An arginine juts from a helix on the surface of a Pedobacter aldehyde dehydrogenase (NAD+), placing a positive charge right beside a greasy patch of methionine, leucine and alanine. That helix, a neighboring strand and a tyrosine-bearing loop make up most of the site for a 73-residue minibinder.

The target sequence, which may be just one domain of the enzyme: MPAKGKIITSDGDLEKAAGIIVREKFLHAGQHCAAPDYVLVQEKQKNAFVAQLMLKTRDLYLENSYELNMDRYCRIKNDVHFERLRQILNNAVRQGAAMVMGGTFNAPERIFHPTIFTDVPDEREILKEEIFGPILFVLTYQHMDELVHHSDLNADLTTGR

The starting binder: EKLSPRIAIDILLQLAEKALKQLKKIGEKEKKEFKKKALKELEKIYKEVAEKNPDNRMIKKMYEVLLDLIESL

Structure prediction before any mutation:
């Protein structure tokens, strides 16, 4: 299955959009078909949007900014999936993507913390396959019209209502 | 004293969240001066954390994104 994206329109409410993305992404630790694998945000809004993602994730899933609230979060389904996610994490770090949250896991318990990457140097691998786990990539666009003509995107619009 | 990376991250996020909540409440006349004060506080704490954690890319990136968020409001 190709990766699924969400496009954040430049005229939207970044805080509301971040809340929607975080809830959709980290529900069941991303192990559902509606979970976005990446979000596309206008480049000049990228850092503000990433910060909102971090704040919303903290509010919903973390206690004291680092302890995972297991009443609201779940484990990875099996060890094969867990190892696949660990490889995705390692590859993103190796390629130089900037990790702003997460990157922590407990393999015996199959717990993988909500993880957010930005500043992705080469997005081609991200677009190829569905993640089905709690790793979110923040990608950028300059103008909306470049997205209309991008044949590799499988993405929906999110405006923050 | 001693600031672990996890505690440092928590402090920076709490500072940013406080600033955002206040910026939503105050009028436009007060926003400029409040932003200046909030950014100075964020920078002060970040410098203390960075001194004790010089190679932590995640903390540096977090500071950069929080700084831009506050400036955007």
């Amino acid at each position: 299955m190709p990766a699924k994206g969400k496009i954040i329109t430049s005229d939207g409410d970044l805080e509301k959009a971040a809340g929607i993305i975080v809830r959709e992404k980290f529900l069941h630790a991303g192990q559902h078909c509606a979970a976005p694998d990446y979000v596309l945000v206008q480049e000049k809004q990228k850092n503000a949007f990433v910060a909102q993602l971090m704040l919303k994730t903290r509010d919903l899933y973390l206690e004291n900014s680092y302890e995972l609230n297991m009443d609201r979060y779940c484990r990875i389904k099996n060890d094969v999936h867990f190892e696949r996610l660990r490889q995705i994490l390692n590859n993103a770090v190796r390629q130089g993507a900037a990790m702003v949250m997460g990157g922590t896991f407990n393999a015996p318990e199959r717990i993988f913390h909500p993880t957010i990457f930005t500043d992705v140097p080469d997005e081609r691998e991200i677009l190829k396959e569905e993640i089905f786990g709690p790793i979110l990539f923040v990608l950028t666009y300059q103008h909306m019209d470049e997205l209309v003509h991008h044949s590799d995107l499988n993405a929906d619009l999110t405006t923050g209502r | 004293e001693k600031l672990s990376p996890r505690i440092a991250i928590d402090i920076l996020l709490q500072l940013a969240e406080k600033a955002l909540k206040q910026l939503k409440k105050i009028g436009e006349k007060e926003k400029k001066e409040f932003k200046k004060k909030a950014l100075k506080e964020l920078e002060k704490i970040y410098k203390e954390v960075a001194e004790k954690n010089p190679d932590n890319r995640m903390i540096k990136k977090m500071y950069e994104v929080l700084l831009d968020l506050i400036e955007s409001l």

Nothing here is measured in a lab: the structures and the verdict on every change come from computational prediction. A script picks the changes, and each trial applies them to the best design so far.

The binder meets the target with two helices. On its first, Leu13 rests against the target's Met54, Leu55 and Arg58, while Asp10 and Glu17 form salt bridges with that arginine. On its third, Met62, Val65 and Leu69 follow the target helix between Asn47 and Met54, and Met58 lies over the target strand from Met99 to Met101.

The first trial pairs L13I with K24Y, which together make predicted binding much weaker. Before the changes, the binder's Leu13 covers the greasy patch and its Lys24 forms a salt bridge with the target's Glu15. Afterward the binder cannot be placed reliably, so there are no new contacts to inspect. Isoleucine branches closer to the backbone than leucine, and tyrosine lacks lysine's charge, so either could be responsible. Both changes are dropped.

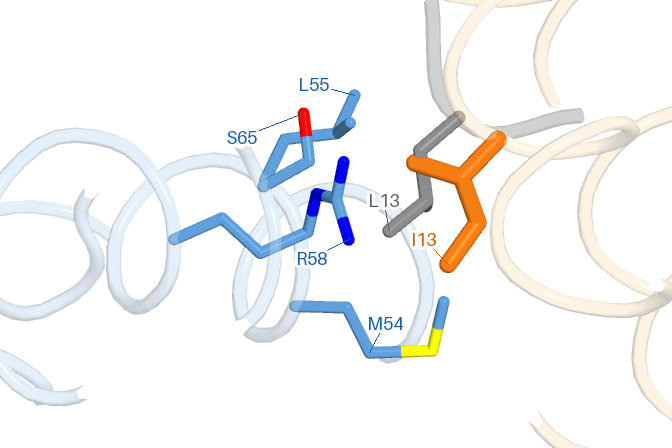
L13I beside target Met54, Leu55, Arg58 and Ser65, with the old side chain in gray, the new one in orange and the target's residues in blue. The close-ups each come from a single predicted structure, whose polar contacts are dashed; some don't hold up in repeat predictions, and the text doesn't count them.

The E64Y variant is predicted to bind less tightly than the best design so far. Glu64, on the binder's third helix, only grazes the target's Asn47, and tyrosine does no more. The binder's Val65 even picks up a contact with target Met54, so the contacts do not explain the loss. Glutamate stays.

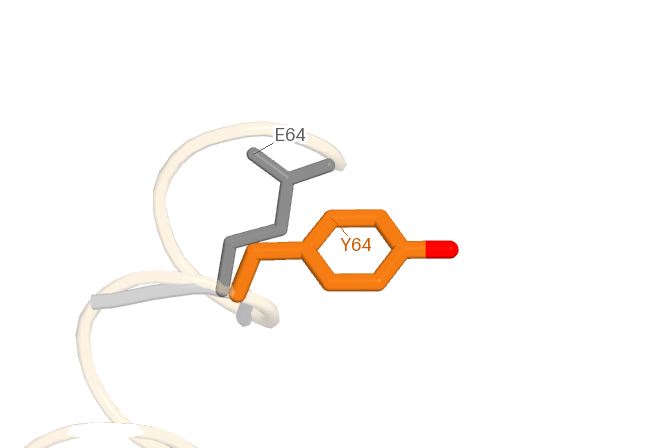
E64Y, with no target residue near enough to be drawn.

With R6Y present, the binder's hold on the target is expected to stay about the same. Arg6, on the first helix, leans against the target's loop residue Tyr66. A tyrosine keeps that contact and also reaches target Thr104, but the extra surface at this edge of the site seems to count for little. The change is not kept.

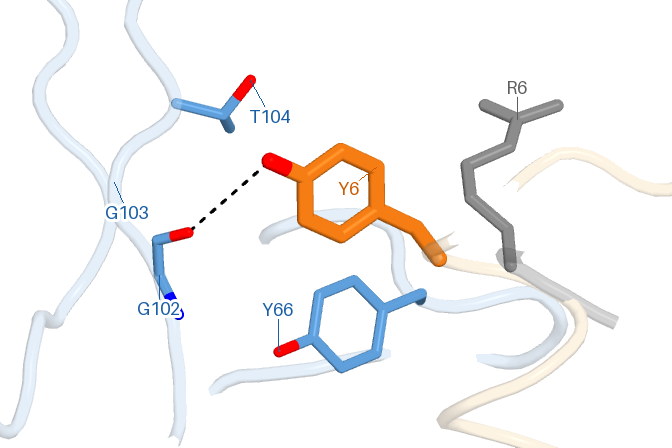
R6Y with target Tyr66, Gly102, Gly103 and Thr104.

Introduced together, I7E and V65I produce a predicted gain in binding. The binder's Ile7 has no lasting contact with the target, whereas Glu7 brushes target Tyr66. On the third helix, Ile65 sits against the same target residues as valine does, Asn47, Val50 and Ala51. Elsewhere, binder Met58 loses touch with target Met101, and binder Lys61 with target Val100. Isoleucine's extra carbon may fill its space better, and glutamate may suit a mostly exposed position, but the trial cannot separate the two. Both are carried forward.

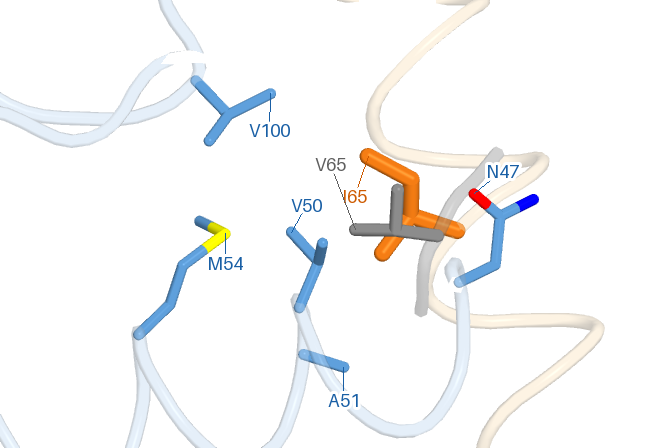
V65I among target Asn47, Val50, Ala51, Met54 and Val100.

L13E and Q14W make computed binding much weaker. On the binder's first helix, Glu13 still lies against target Met54 and Arg58 and even forms a salt bridge with the arginine. Next door, Trp14 gives up the glutamine's glancing contacts with target Arg58 and Ser65. A plausible reading is that the salt bridge cannot repay the cost of pulling a charge out of water and onto a greasy patch, though the tryptophan may share the blame. Neither change survives.

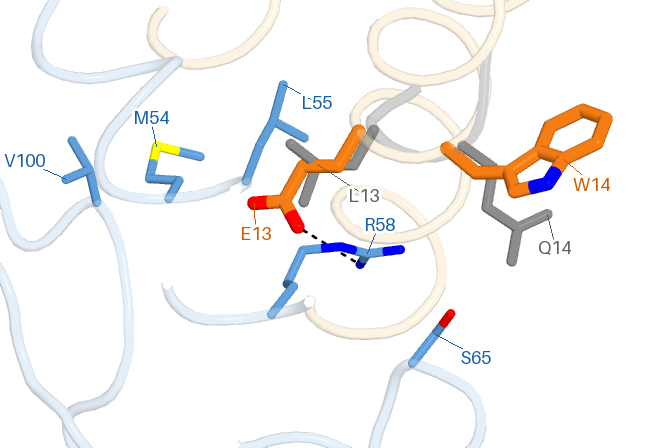
L13E and Q14W with target Met54, Leu55, Arg58, Ser65 and Val100.

The complex carrying E7N and D10T is modelled as less tight than that of the best design so far. The binder's Asp10 has a salt bridge to target Arg58, a hydrogen bond to Ser65 and a contact with Tyr66, while threonine merely skims target Asn64 and Tyr66. Binder Asn7 loses glutamate's light touch on that tyrosine. Some nonpolar contacts appear elsewhere, and binder Leu69 parts from target Gln52. The first helix's poorer engagement with the target loop may account for the result, with either change contributing. The pair is discarded.

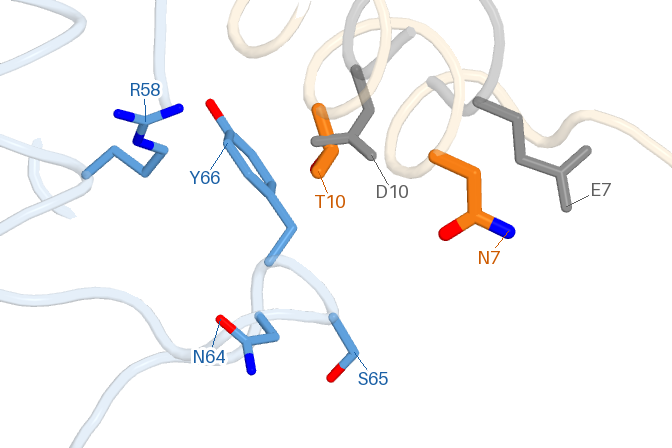
D10T and E7N near target Arg58, Asn64, Ser65 and Tyr66.

With L13N in place, the binder's hold is predicted to loosen sharply. Leucine presses against the target's Met54 and Arg58, but the shorter, polar asparagine makes only faint contact with them and with Leu55. The whole binder shifts, and its Met62 now meets target Val100. Because this change comes alone, it ties the loss to position 13 and suggests that the patch needs a nonpolar side chain to cover it. Leucine remains.

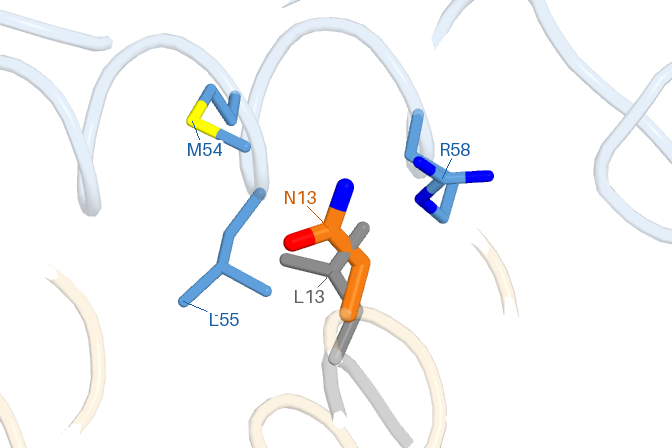
L13N facing target Met54, Leu55 and Arg58.

Introduced into the best design so far, M62V produces a gain in predicted binding. Methionine at this third-helix position contacts the target's Met54, while valine touches both Met54 and Val100, spanning the target's helix and strand. Other binder residues gain as well: Leu13 meets target Leu55, Met58 recovers target Met101, and Ile65 reaches target Val100. A compact, branched side chain may let the two surfaces settle together where a long one holds them apart. Val62 joins Glu7 and Ile65 in the best design so far.

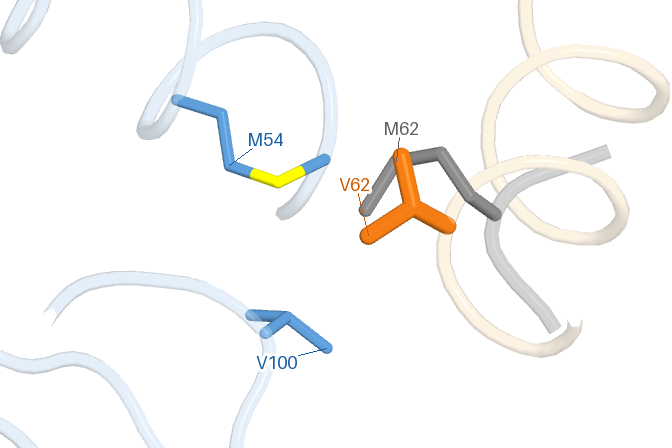
M62V with target Met54 and Val100.

Q14L and E17K make predicted binding little different. The binder's Glu17 forms a salt bridge with target Arg58 but sits near the negative Asp59. Lysine reverses the arrangement, pairing with Asp59 while facing the positive Arg58. Binder Leu14, meanwhile, makes fuller contact with the arginine than glutamine does. With opposite charges side by side on the target, the reversal probably trades one mix of attraction and repulsion for another. The changes are set aside.

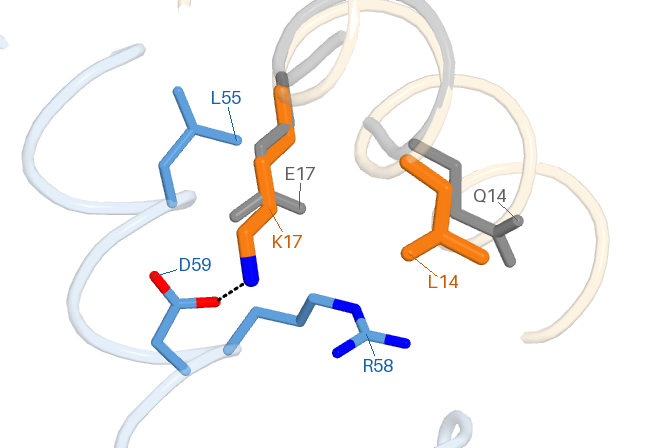
E17K and Q14L beside target Leu55, Arg58 and Asp59.

The variant with R6Q and Q14E is expected to bind about as tightly as the best design so far. Binder Gln6 stays against target Tyr66, adds Thr104 and forms a hydrogen bond to the backbone of Gly102. Binder Glu14, like the glutamine before it, only grazes target Arg58, and Ile65 gains a contact with target Met54. A hydrogen bond at the rim may bring little because water can supply much the same thing. Neither change is adopted.

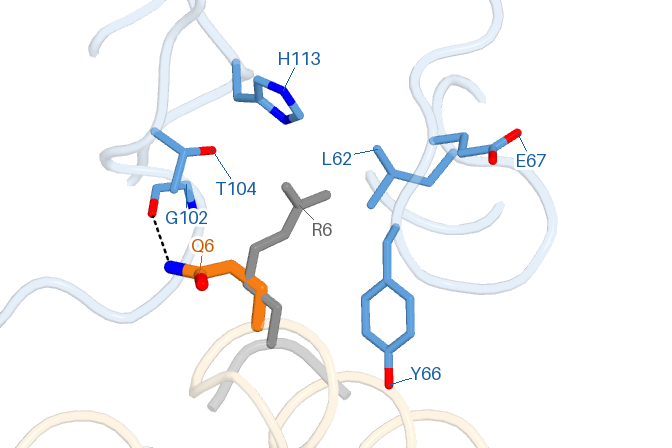
R6Q with target residues including Tyr66, Gly102, Thr104 and His113.

With F34A present, the binder's modelled grip holds steady. Phe34 belongs to the second helix, and neither it nor alanine makes a sustained contact with the target. A hydrogen bond appears between binder Arg6 and target Thr104, to no evident effect. Lying outside the interface probably explains the tolerance, although that says little about the stability of the binder on its own. Phe34 is retained.

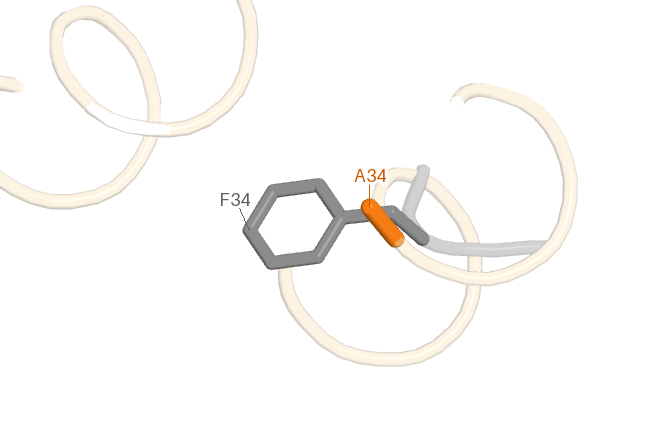
F34A, with no target residue close enough to appear.

L66F produces a loss in predicted binding. Leu66, on the binder's third helix, hardly reaches the target's Ala51, whereas phenylalanine lies against Ala51, Met54 and Leu55. The hydrogen bond from binder Arg6 to target Thr104 also appears here. Added contact alone cannot explain a loss, but the rigid ring may crowd a patch that the binder's Leu13, Val62 and Ile65 already occupy. The leucine stays.

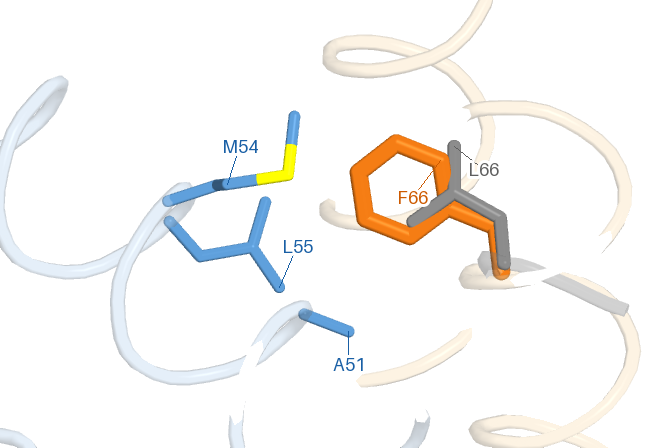
L66F against target Ala51, Met54 and Leu55.

D10L and M58W leave computed binding about where it is. Binder Leu10 gives up aspartate's salt bridge and its contact with target Ser65, and instead lies along target Arg58, Leu62 and Tyr66. Binder Trp58 keeps methionine's contact with target Met99 but exchanges Val100 and Met101 for Val93 and Ala98. Binder Glu17 also meets target Leu55. The salt bridge from position 10 thus appears replaceable, at least in this pairing, perhaps because nonpolar contact makes up for it. The pair is not carried forward.

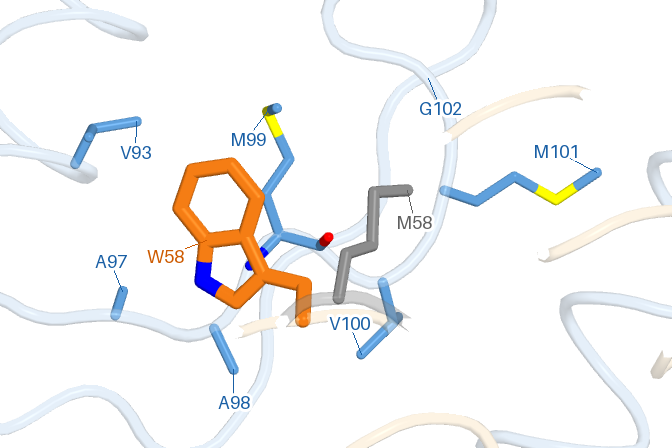
M58W with target Val93 and the stretch from Ala97 to Gly102.

The R6P and M58Q variant is predicted to bind about as tightly as the best design so far. Binder Pro6 keeps only a trace of arginine's contact with target Tyr66. Binder Gln58 replaces methionine's spread over target Met99, Val100 and Met101 with a hydrogen bond to the Met99 backbone. Proline may be tolerated because it comes so early in its helix, and the strand's backbone seems to offer a polar alternative to greasy contact. Both changes are left behind.

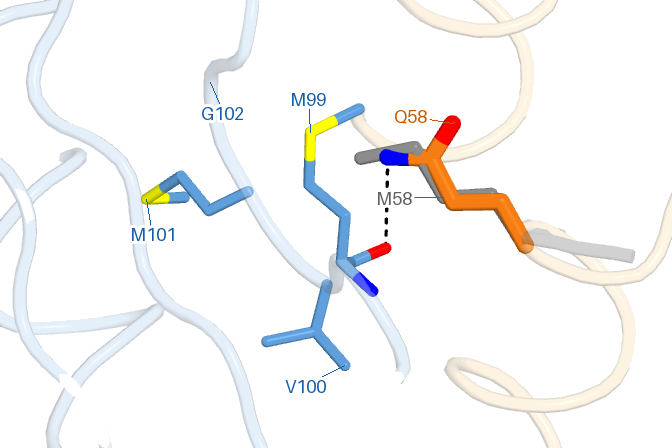
M58Q alongside target Met99, Val100, Met101 and Gly102.

Once I65Q is present, the binder's hold is expected to loosen greatly. Glutamine keeps isoleucine's contacts with target Asn47, Val50 and Ala51, swaps Val100 for Met54 and adds a hydrogen bond to Asn47. Binder Lys61 also regains target Val100. The contacts look ample, so the likely trouble is chemical: a polar amide sits in largely nonpolar surroundings, and the hydrogen bond may not compensate for the water it sheds. Ile65 stays.

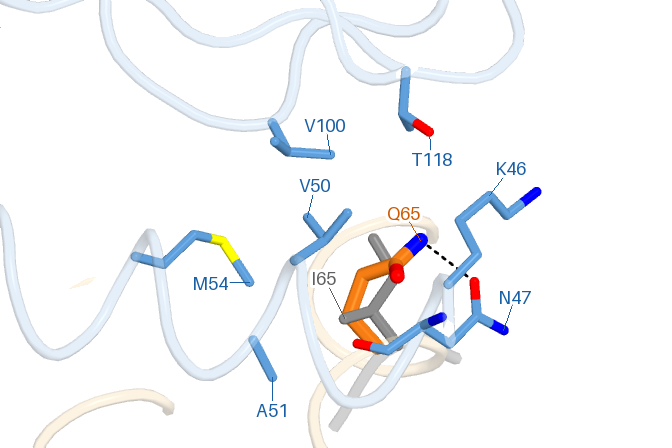
I65Q among target residues including Asn47, Val50, Ala51, Met54 and Val100.

Introduced into the best design so far, R6Y and V62I produce no net change in predicted binding. Binder Tyr6 extends from target Tyr66 to Gly103 and Thr104, forming a hydrogen bond with the Gly103 backbone. Binder Ile62 touches target Met54 and Val100 just as valine does, and Ile65 adds target Met54. Isoleucine shares valine's branching next to the backbone, which may be what suits this spot. Neither change is kept.

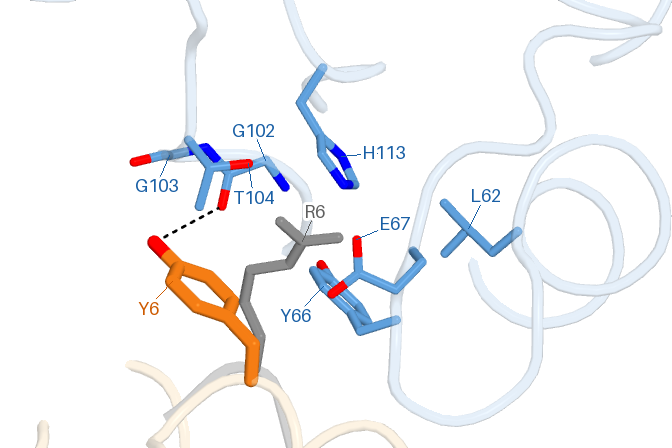
R6Y with target residues including Tyr66, Gly103, Thr104 and His113.

The best design overall carries I7E, M62V and V65I. It is predicted to bind far better than the starting design, and its interface is modelled with confidence.

Its sequence: EKLSPREAIDILLQLAEKALKQLKKIGEKEKKEFKKKALKELEKIYKEVAEKNPDNRMIKKVYEILLDLIESL

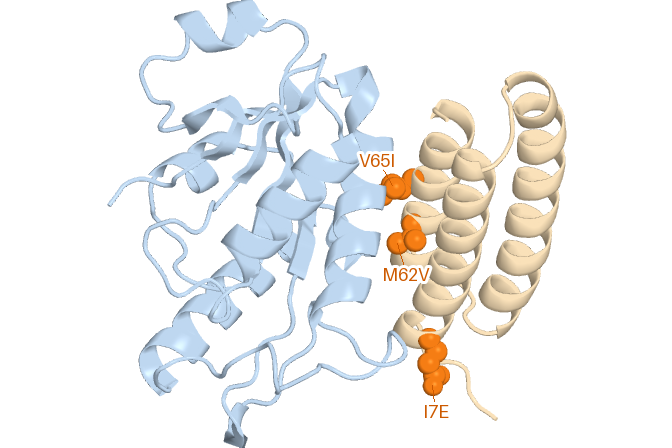
The whole final complex, with the target in pale blue, the binder in pale orange and the side chains that differ from the start as orange spheres.

Against this target, the predictions favor a snug nonpolar center over the target's Val50, Ala51, Met54, Leu55 and Val100. The binder supplies it with leucine at 13, a branched valine or isoleucine at 62, and isoleucine at 65, though the gain from that last residue is seen only together with Glu7. Polar side chains at binder positions 13 and 65 are the main thing to avoid, even when they offer a hydrogen bond or salt bridge. Phenylalanine at 66 and tyrosine at 64 are also disfavored.

Around that center, the predictions allow more freedom. Binder position 10 seems best kept in contact with the target's Arg58 and the nearby loop, through either aspartate or leucine, though the evidence comes from paired changes. Binder positions 6 and 58 accept quite different side chains, and 17 takes either charge in the combinations tried. Extra contacts at these edges bring little predicted benefit, so the fit of the nonpolar center comes first.